# Reading a nanobody interface on an Enterococcus DUF1659 protein

An aspartate stands near the start of a helix in our target, the DUF1659 domain-containing protein from Enterococcus. A lysine follows one turn later, and beside these two charges runs a strip of hydrophobic side chains. This is the surface that our binder, a nanobody, is modelled to cover.

The target sequence, which may be one domain of the protein: MIQKLGTKLQVQIEQAGEDKQKKVNFQNVIDNPPEADVVKLGEIMAELSQPGSSLDSVIMTVQSRITKEVE

The starting nanobody: EVQLVESGGGVVQPGRSLRLSCAASGFTISDYGMHWVRQAPGKGLEWIGYISSSGIAFYNPSLKSLVTISRDDSTNTLYLQMNSLRAEDTAIYYCAKEQKPGYVVYKGLASAYWGKGTLVTVSS

Co-folded model of the target and the binder:
């Protein structure tokens, strides 16, 4: 039996003049969010960051639990 | 013509709840991403979150306020539910419509269509 435990997103933002990316975490995201919605979320987070920032990518992590069925 | 009219603001005591409404006309609310933004006295704009055309809400992870964004497609209305209100939630609350649907790169809230705002004052 497979039970989905949750979906998390981590937005990776390139900041002008910075070597390290800025990372913004979202917890408790719904299962299977549409790609377009996730990209738009990332674009918004880049816009809210310092000037010259841009969206690099969004990492989606899906966690599931697999158990034996009870007989 | 696109119009957004916020309502439901007023004076409330700390710890109480309030639901703001944003009545939309001139477009179908479910075709676009919709945003809530606020501006506290003497402060800059703070993005609260958005609800996508698919009906999925995302919230500013730095926001400490207890909020829920929803919409009613049958009445073409966007909602912001605020719980456990604190004095720092005092602000003018705006709804905003994204300028273009789909893959279009978001270019900032200044280019979105904005409502007039509704004032929420949380005070003893």
């Amino acid at each position: 039996m497979i039970q989905k435990l949750g979906t998390k997103l981590q937005v990776q933002i390139e900041q002008a003049g910075e070597d390290k990316q800025k990372k913004v975490n979202f917890q408790n995201v719904i299962d299977n969010p549409p790609e377009a919605d996730v990209v738009k979320l990332g674009e918004i987070m880049a816009e809210l960051s310092q000037p010259g920032s841009s969206l690099d990518s969004v990492i989606m992590t899906v966690q599931s639990r697999i158990t034996k069925e009870v007989e | 013509e696109v119009q957004l009219v916020e309502s439901g603001g007023g004076v409330v005591q700390p710890g109480r709840s309030l639901r703001l409404s944003c009545a939309a006309s001139g477009f179908t609310i479910s075709d676009y991403g919709m945003h809530w933004v606020r501006q506290a006295p003497g402060k800059g704009l703070e993005w609260i979150g958005y609800i996508s055309s698919s009906g999925i809400a995302f919230y500013n992870p730095s926001l400490k306020s207890l909020v829920t964004i929803s919409r009613d497609d049958s009445t073409n209305t966007l909602y912001l539910q605020m719980n456990s209100l604190r004095a720092e939630d005092t602000a003018i609350y705006y709804c905003a419509k994204e300028q273009k649907p789909g893959y279009v790169v978001y270019k900032g809230l200044a280019s979105a269509y904005w409502g007039k705002g509704t004032l929420v004052t949380v005070s003893s």

Residues are numbered sequentially along each chain, so the numbers do not follow an antibody scheme. All structures and all shifts in binding described here come from calculation, and none has been checked by experiment.

The aspartate is target D37. In the starting model it takes hydrogen bonds from binder S52 and S54 in CDR2, while Y50, I56 and F58 lie against the surrounding surface. The lysine, target K40, forms a salt bridge with E98 in CDR3. Binder H35, W47 and Y106 gather around target I44, and framework P61 meets target V24 and F26. Each design is made from the best design so far and compared with it.

## 1. Y50→I

The CDR2 mutation Y50→I is predicted to be tolerated, ranking about level with the start. The tyrosine hydrogen-bonds to the backbone of target D37 and rests against K40, L41 and I44. Isoleucine has no hydroxyl and keeps only K40 and I44.

Elsewhere, binder S52 and E98 lose some packing, but the backbones of G108 and A110 gain hydrogen bonds to target E47, and binder L109 reaches target L48. These gains may offset the losses. The starting design stays in place.

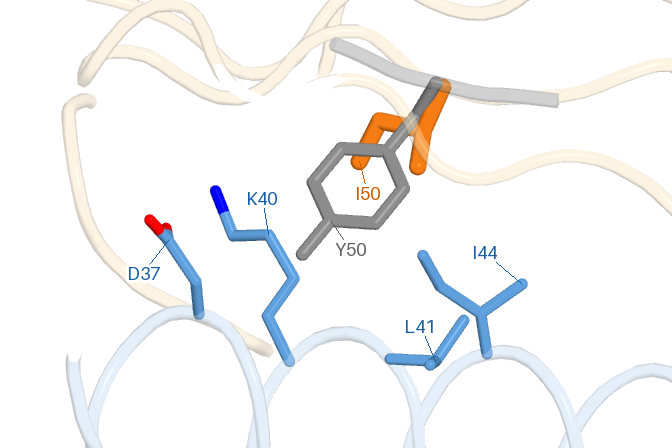
Y50→I, with the old side chain in gray, the new one in orange and target D37, K40, L41 and I44 in blue. Only one of the repeated predictions is pictured each time, with dashes for its possible hydrogen bonds; some don't hold up in repeat predictions, and the text doesn't count them.

## 2. I56→Y

With I56→Y in CDR2, the design ranks worse. Isoleucine sits against the target loop residues I30 and P34, whereas the tyrosine variant has no reliable modelled placement. A long aromatic side chain may be too large for this spot. The mutation is dropped.

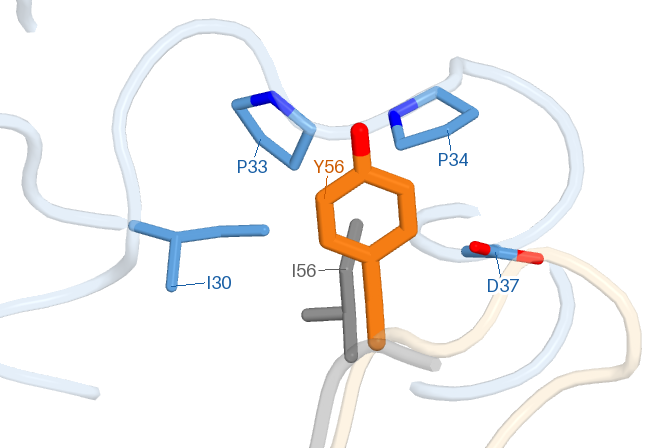
I56→Y beside target I30, P33, P34 and D37.

## 3. S52→A

The calculation disfavors S52→A. This CDR2 serine touches target D37 and hydrogen-bonds to it. The variant's pose is uncertain, but alanine lacks the hydroxyl that makes the bond, which is a likely reason for the decline. S52 stays.

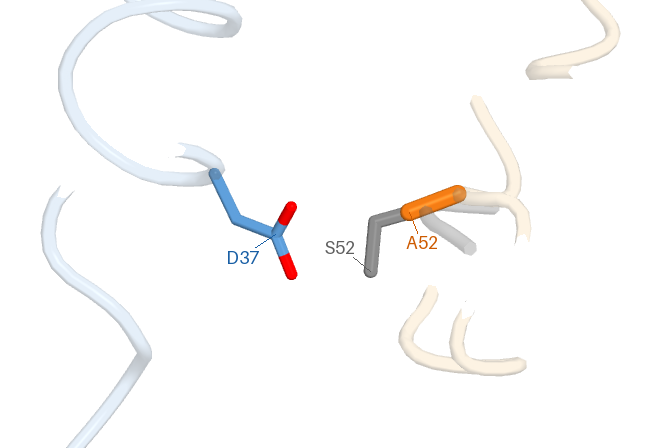
S52→A next to target D37.

## 4. I56→V + Y106→F

The pair I56→V + Y106→F is predicted to be advantageous. In CDR2, valine is one carbon smaller than isoleucine, yet it keeps target I30 and P34 and adds contact with D37. In CDR3, the tyrosine lies against target I44 and E47, while phenylalanine makes no consistent contact in this model.

The contacts do not clearly explain the gain, and neither mutation can be credited alone. Both are carried forward in the new best design so far.

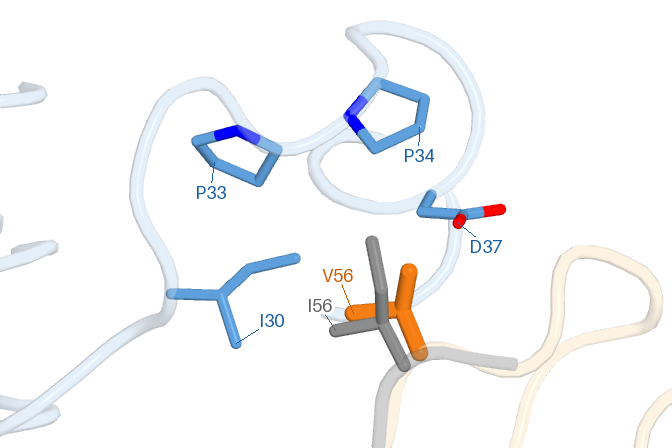
I56→V among target I30, P33, P34 and D37.

## 5. S54→R + E98→Y

Combining S54→R + E98→Y gives a design predicted to bind worse. In design 4, binder S54 only grazes target D37, while E98 pairs with target K40. The variant cannot be placed with confidence. Losing the salt bridge is a plausible cost, but this comparison cannot separate the two mutations. The pair is set aside.

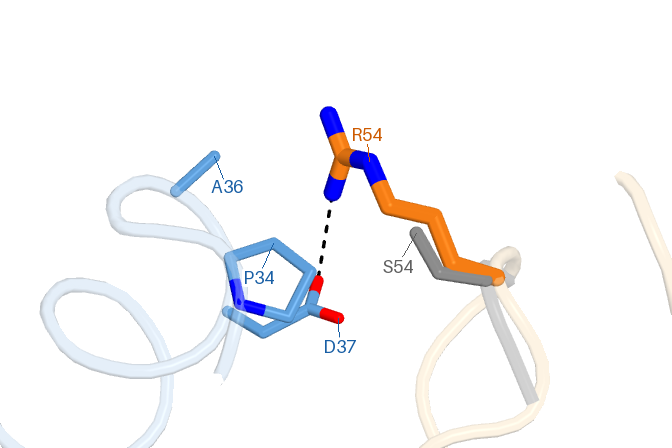
S54→R near target P34, A36 and D37.

## 6. F58→K

F58→K in CDR2 is predicted to be severely damaging. The phenylalanine ring lies over target D37 and L41, and no dependable pose emerges with lysine. One might expect a positive charge to suit the aspartate, but this position also covers a leucine, where a flexible, charged chain is probably a poor substitute for a flat nonpolar ring. F58 is retained.

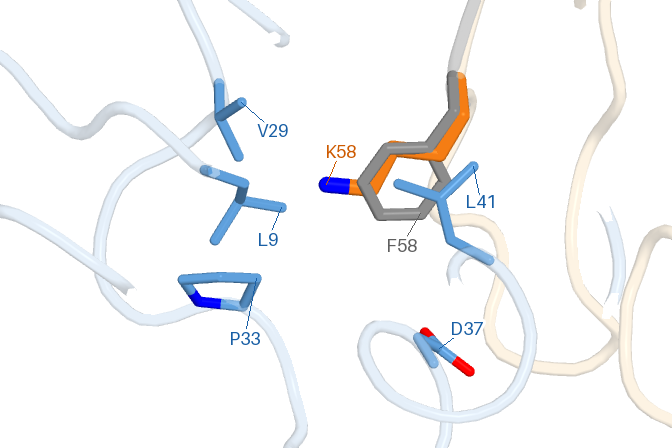
F58→K, with the variant laid onto the earlier design's pose, beside target L9, V29, P33, D37 and L41.

## 7. E98→Q

The design carrying E98→Q ranks far worse. Glutamine has nearly the shape of glutamate, but being neutral it cannot form the salt bridge from CDR3 to target K40. Although the new contacts are unresolved, so large a penalty for so small a change suggests that the charge itself matters. Design 4 remains the best so far.

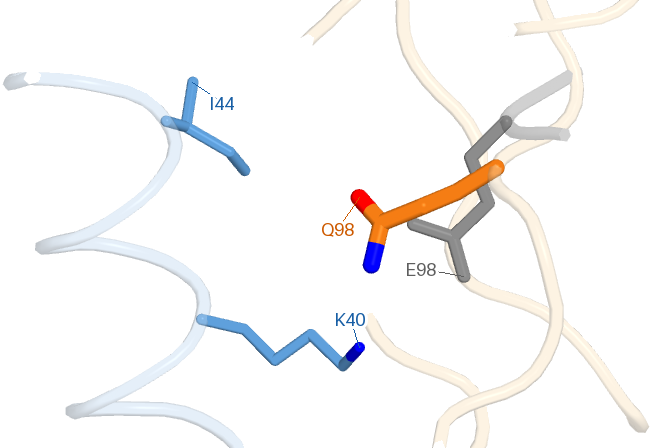
E98→Q facing target K40 and I44.

## 8. Y50→L

Y50→L is strongly disfavored by the calculation. In design 4, the tyrosine hydrogen-bonds to target K40 and presses against K40 and I44. The leucine variant yields no trustworthy pose, and Y50 is kept.

Loss of the ring and hydroxyl is an incomplete explanation, because isoleucine also lacks them and is tolerated in design 1. The different branching of the two side chains may matter, as may the changed background at binder positions 56 and 106.

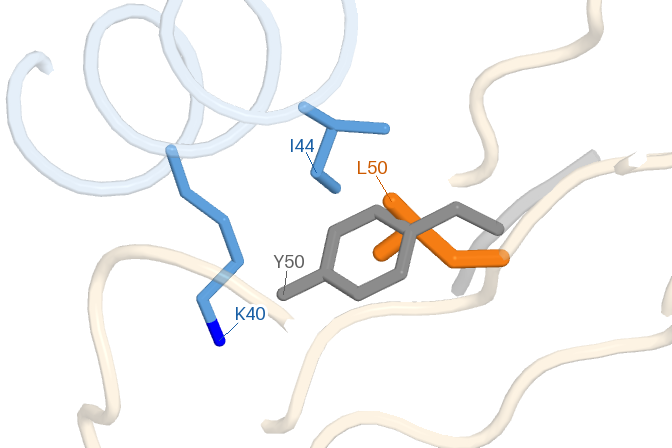
Y50→L alongside target K40 and I44.

## 9. E98→Y

On its own, E98→Y is predicted to bind far worse and is not kept. Tyrosine removes the negative charge that pairs with target K40, and the model leaves the variant's position in doubt. Neutral replacements of quite different sizes both fare badly here, which strengthens the inference that the salt bridge is what counts.

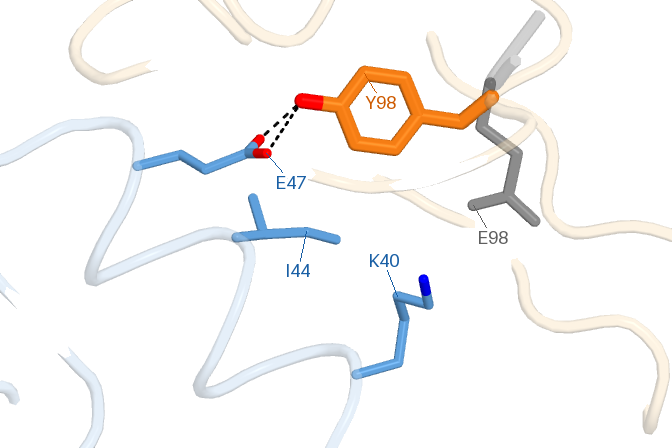
E98→Y with target K40, I44 and E47.

## 10. V56→R + V104→K

Together, V56→R + V104→K rank far worse. Binder V56 nestles against target I30, P34 and D37, whereas V104 in CDR3 merely brushes target E43. There is no reliable pose from which to read new contacts. A long, charged arginine may fit poorly against the mostly nonpolar loop residues, though the lysine could also contribute. Both valines stay.

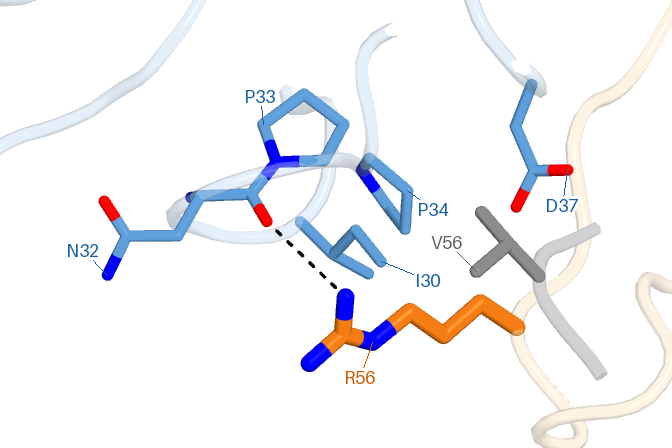
V56→R beside target I30, N32, P33, P34 and D37.

## 11. S54→R

Made alone, S54→R is predicted to bind far better. Where serine hardly reaches target D37, arginine forms a salt bridge with it and lies against both P34 and D37. Its length and positive charge appear well matched to an aspartate at this distance. This becomes the best design so far.

Look back at design 5, which contains the same arginine. Its decline most likely comes from E98→Y, showing how a damaging mutation can hide a favorable partner.

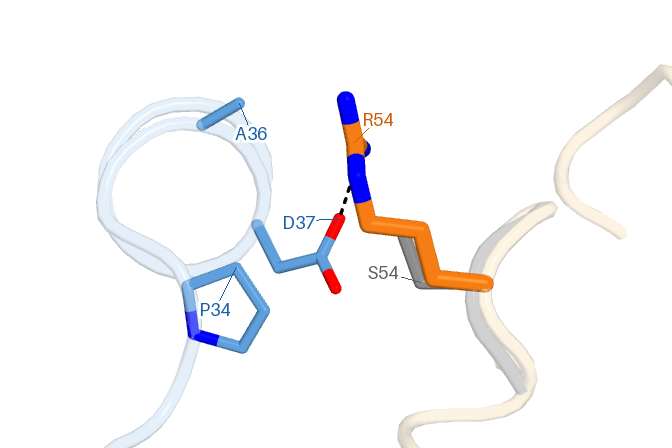
S54→R with target P34, A36 and D37.

## 12. V104→G

V104→G in CDR3 is predicted to be damaging. The valine now has only a glancing contact with target E47, and glycine has no steady contact, although binder F106 gains one with target I44. These small shifts do not explain the result. Glycine may make the loop more flexible and so more costly to order on binding. V104 is retained.

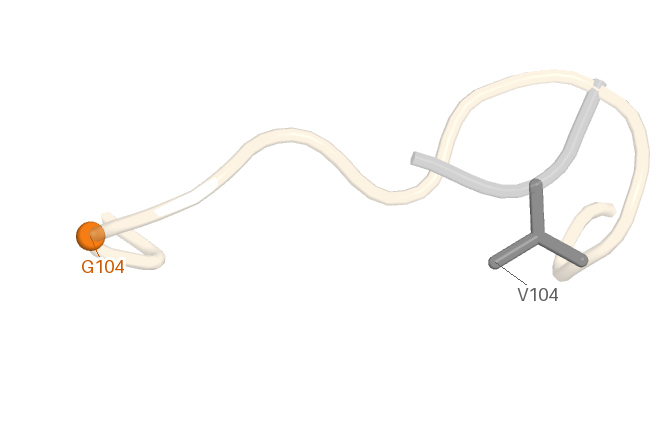
V104→G, with the old binder laid onto the new pose and no target residue close enough to be drawn.

## 13. S52→T + V105→A

The calculation strongly disfavors S52→T + V105→A. Threonine preserves the serine's hydrogen bond and packing with target D37, and CDR3 position 105 has no stable target contact before or after. The contacts therefore leave the loss unexplained, and either mutation could be responsible. Design 11 remains the best so far.

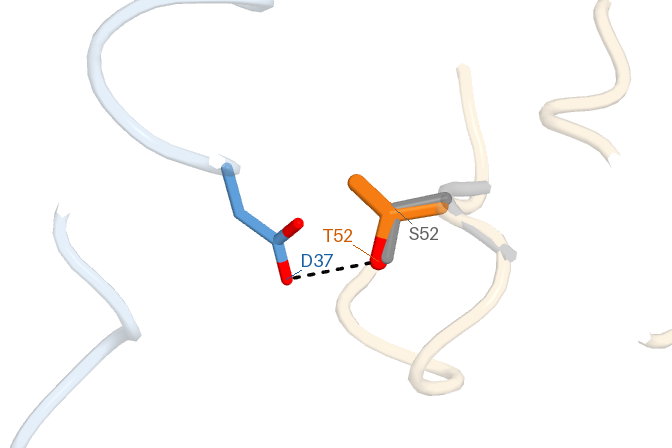
S52→T next to target D37.

## 14. V56→I + F58→W

With V56→I + F58→W, predicted binding is far worse. Binder V56 meets target I30, P34 and D37, and nearby F58 covers target D37 and L41. Both CDR2 side chains grow, and the variant finds no convincing placement. Crowding is a reasonable guess. Since the starting design accommodates I56, suspicion leans toward the tryptophan, but it is not tested alone. Neither is carried forward.

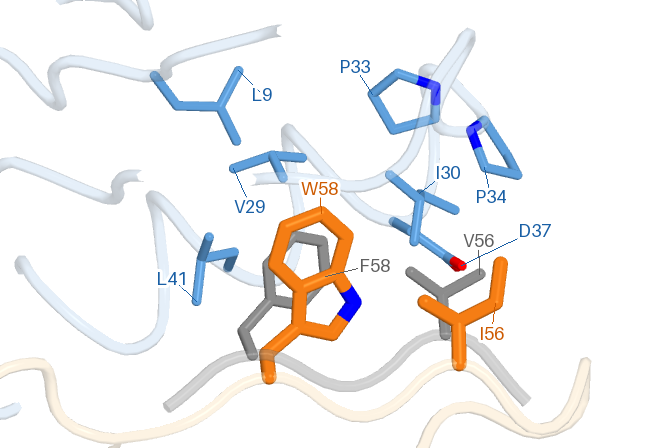
V56→I + F58→W amid target L9, V29, I30, P33, P34, D37 and L41.

## 15. S52→G + Y103→L

S52→G + Y103→L ranks far worse and is dropped. Glycine removes the hydroxyl that bonds to target D37, while Y103 in CDR3 has no persistent target contact in design 11. The new pose is uncertain. The outcome agrees with the cost of S52→A, though the leucine might also disturb the shape of CDR3.

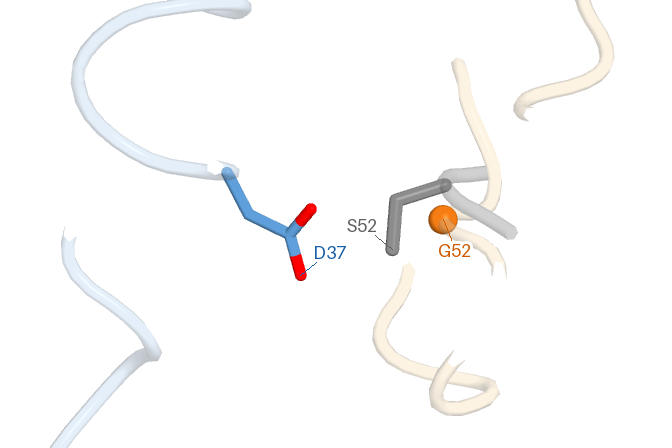
S52→G beside target D37.

## 16. L109→W + A112→L

The CDR3 pair L109→W + A112→L is favored by the calculation. Neither original residue steadily touches the target in design 11. Tryptophan now reaches target L48, while L112 still makes no regular contact. Elsewhere, binder F58 gains target L9, Y103 settles against target K40, and the backbone of V104 hydrogen-bonds to that lysine. Binder S52 loses its packing against target D37 but keeps the hydrogen bond.

Covering L48 with a large ring is a plausible source of the gain, although the mutations are not tested separately. Both enter the best design so far.

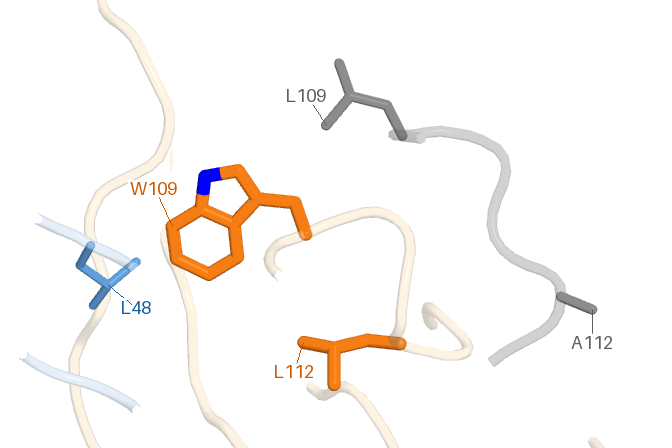
L109→W + A112→L near target L48, with the old binder laid onto the new pose.

## 17. W109→F

W109→F is predicted to be tolerated, with essentially no change in rank. Phenylalanine rests on target L48 as tryptophan does, suggesting that the smaller ring is enough for this contact. With no clear advantage to the exchange, W109 stays.

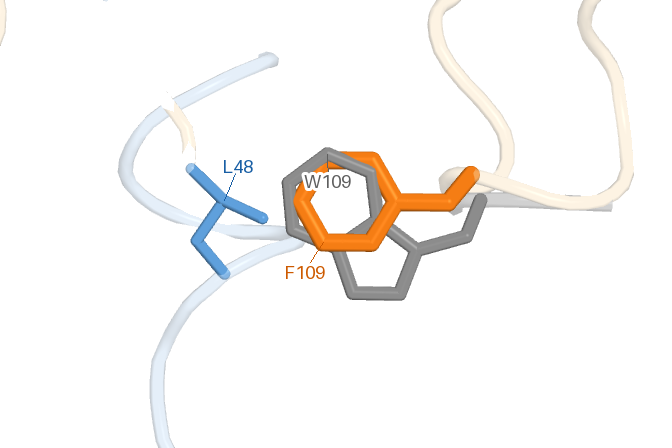
W109→F against target L48.

## What this target wants from a binder

The best design overall is design 16, which ranks far better than the start and has a confidently predicted interface. It carries S54→R + I56→V + Y106→F + L109→W + A112→L.

Its sequence: EVQLVESGGGVVQPGRSLRLSCAASGFTISDYGMHWVRQAPGKGLEWIGYISSRGVAFYNPSLKSLVTISRDDSTNTLYLQMNSLRAEDTAIYYCAKEQKPGYVVFKGWASLYWGKGTLVTVSS

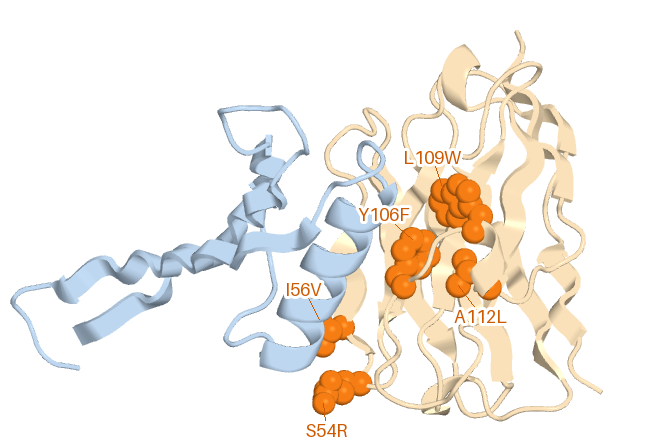
The whole final complex, with the target in pale blue, the binder in pale orange and the side chains that differ from the start as orange spheres.

The predictions favor giving target D37 and K40 each an oppositely charged partner: arginine at binder position 54 and glutamate at 98, respectively. They also favor serine at 52, whose small hydroxyl-bearing side chain bonds to D37.

Around these polar contacts, they favor nonpolar side chains of suitable size. The best design has a compact valine at 56 against the target loop, phenylalanine at 58 over target L41, and tyrosine at 50 against target K40 and I44. At 109, either tryptophan or phenylalanine covers target L48. In the final model, binder F106 also lies against target I44, E47 and L48, and Y103 hydrogen-bonds to target E43. Binder H35, W47 and P61 complete the surface, but their preferences are untested.

The predictions argue against neutralizing position 98, removing the hydroxyl at 52, or placing lysine at 58, tyrosine at 56, leucine at 50 or glycine at 104. Arginine at 56, tryptophan at 58 and threonine at 52 are also suspect, though each appears only alongside another mutation. Being near an opposite charge is not enough to justify a charged side chain: positions 54, 56 and 58 all touch target D37, yet only at 54 does a positive residue give a design predicted to bind better.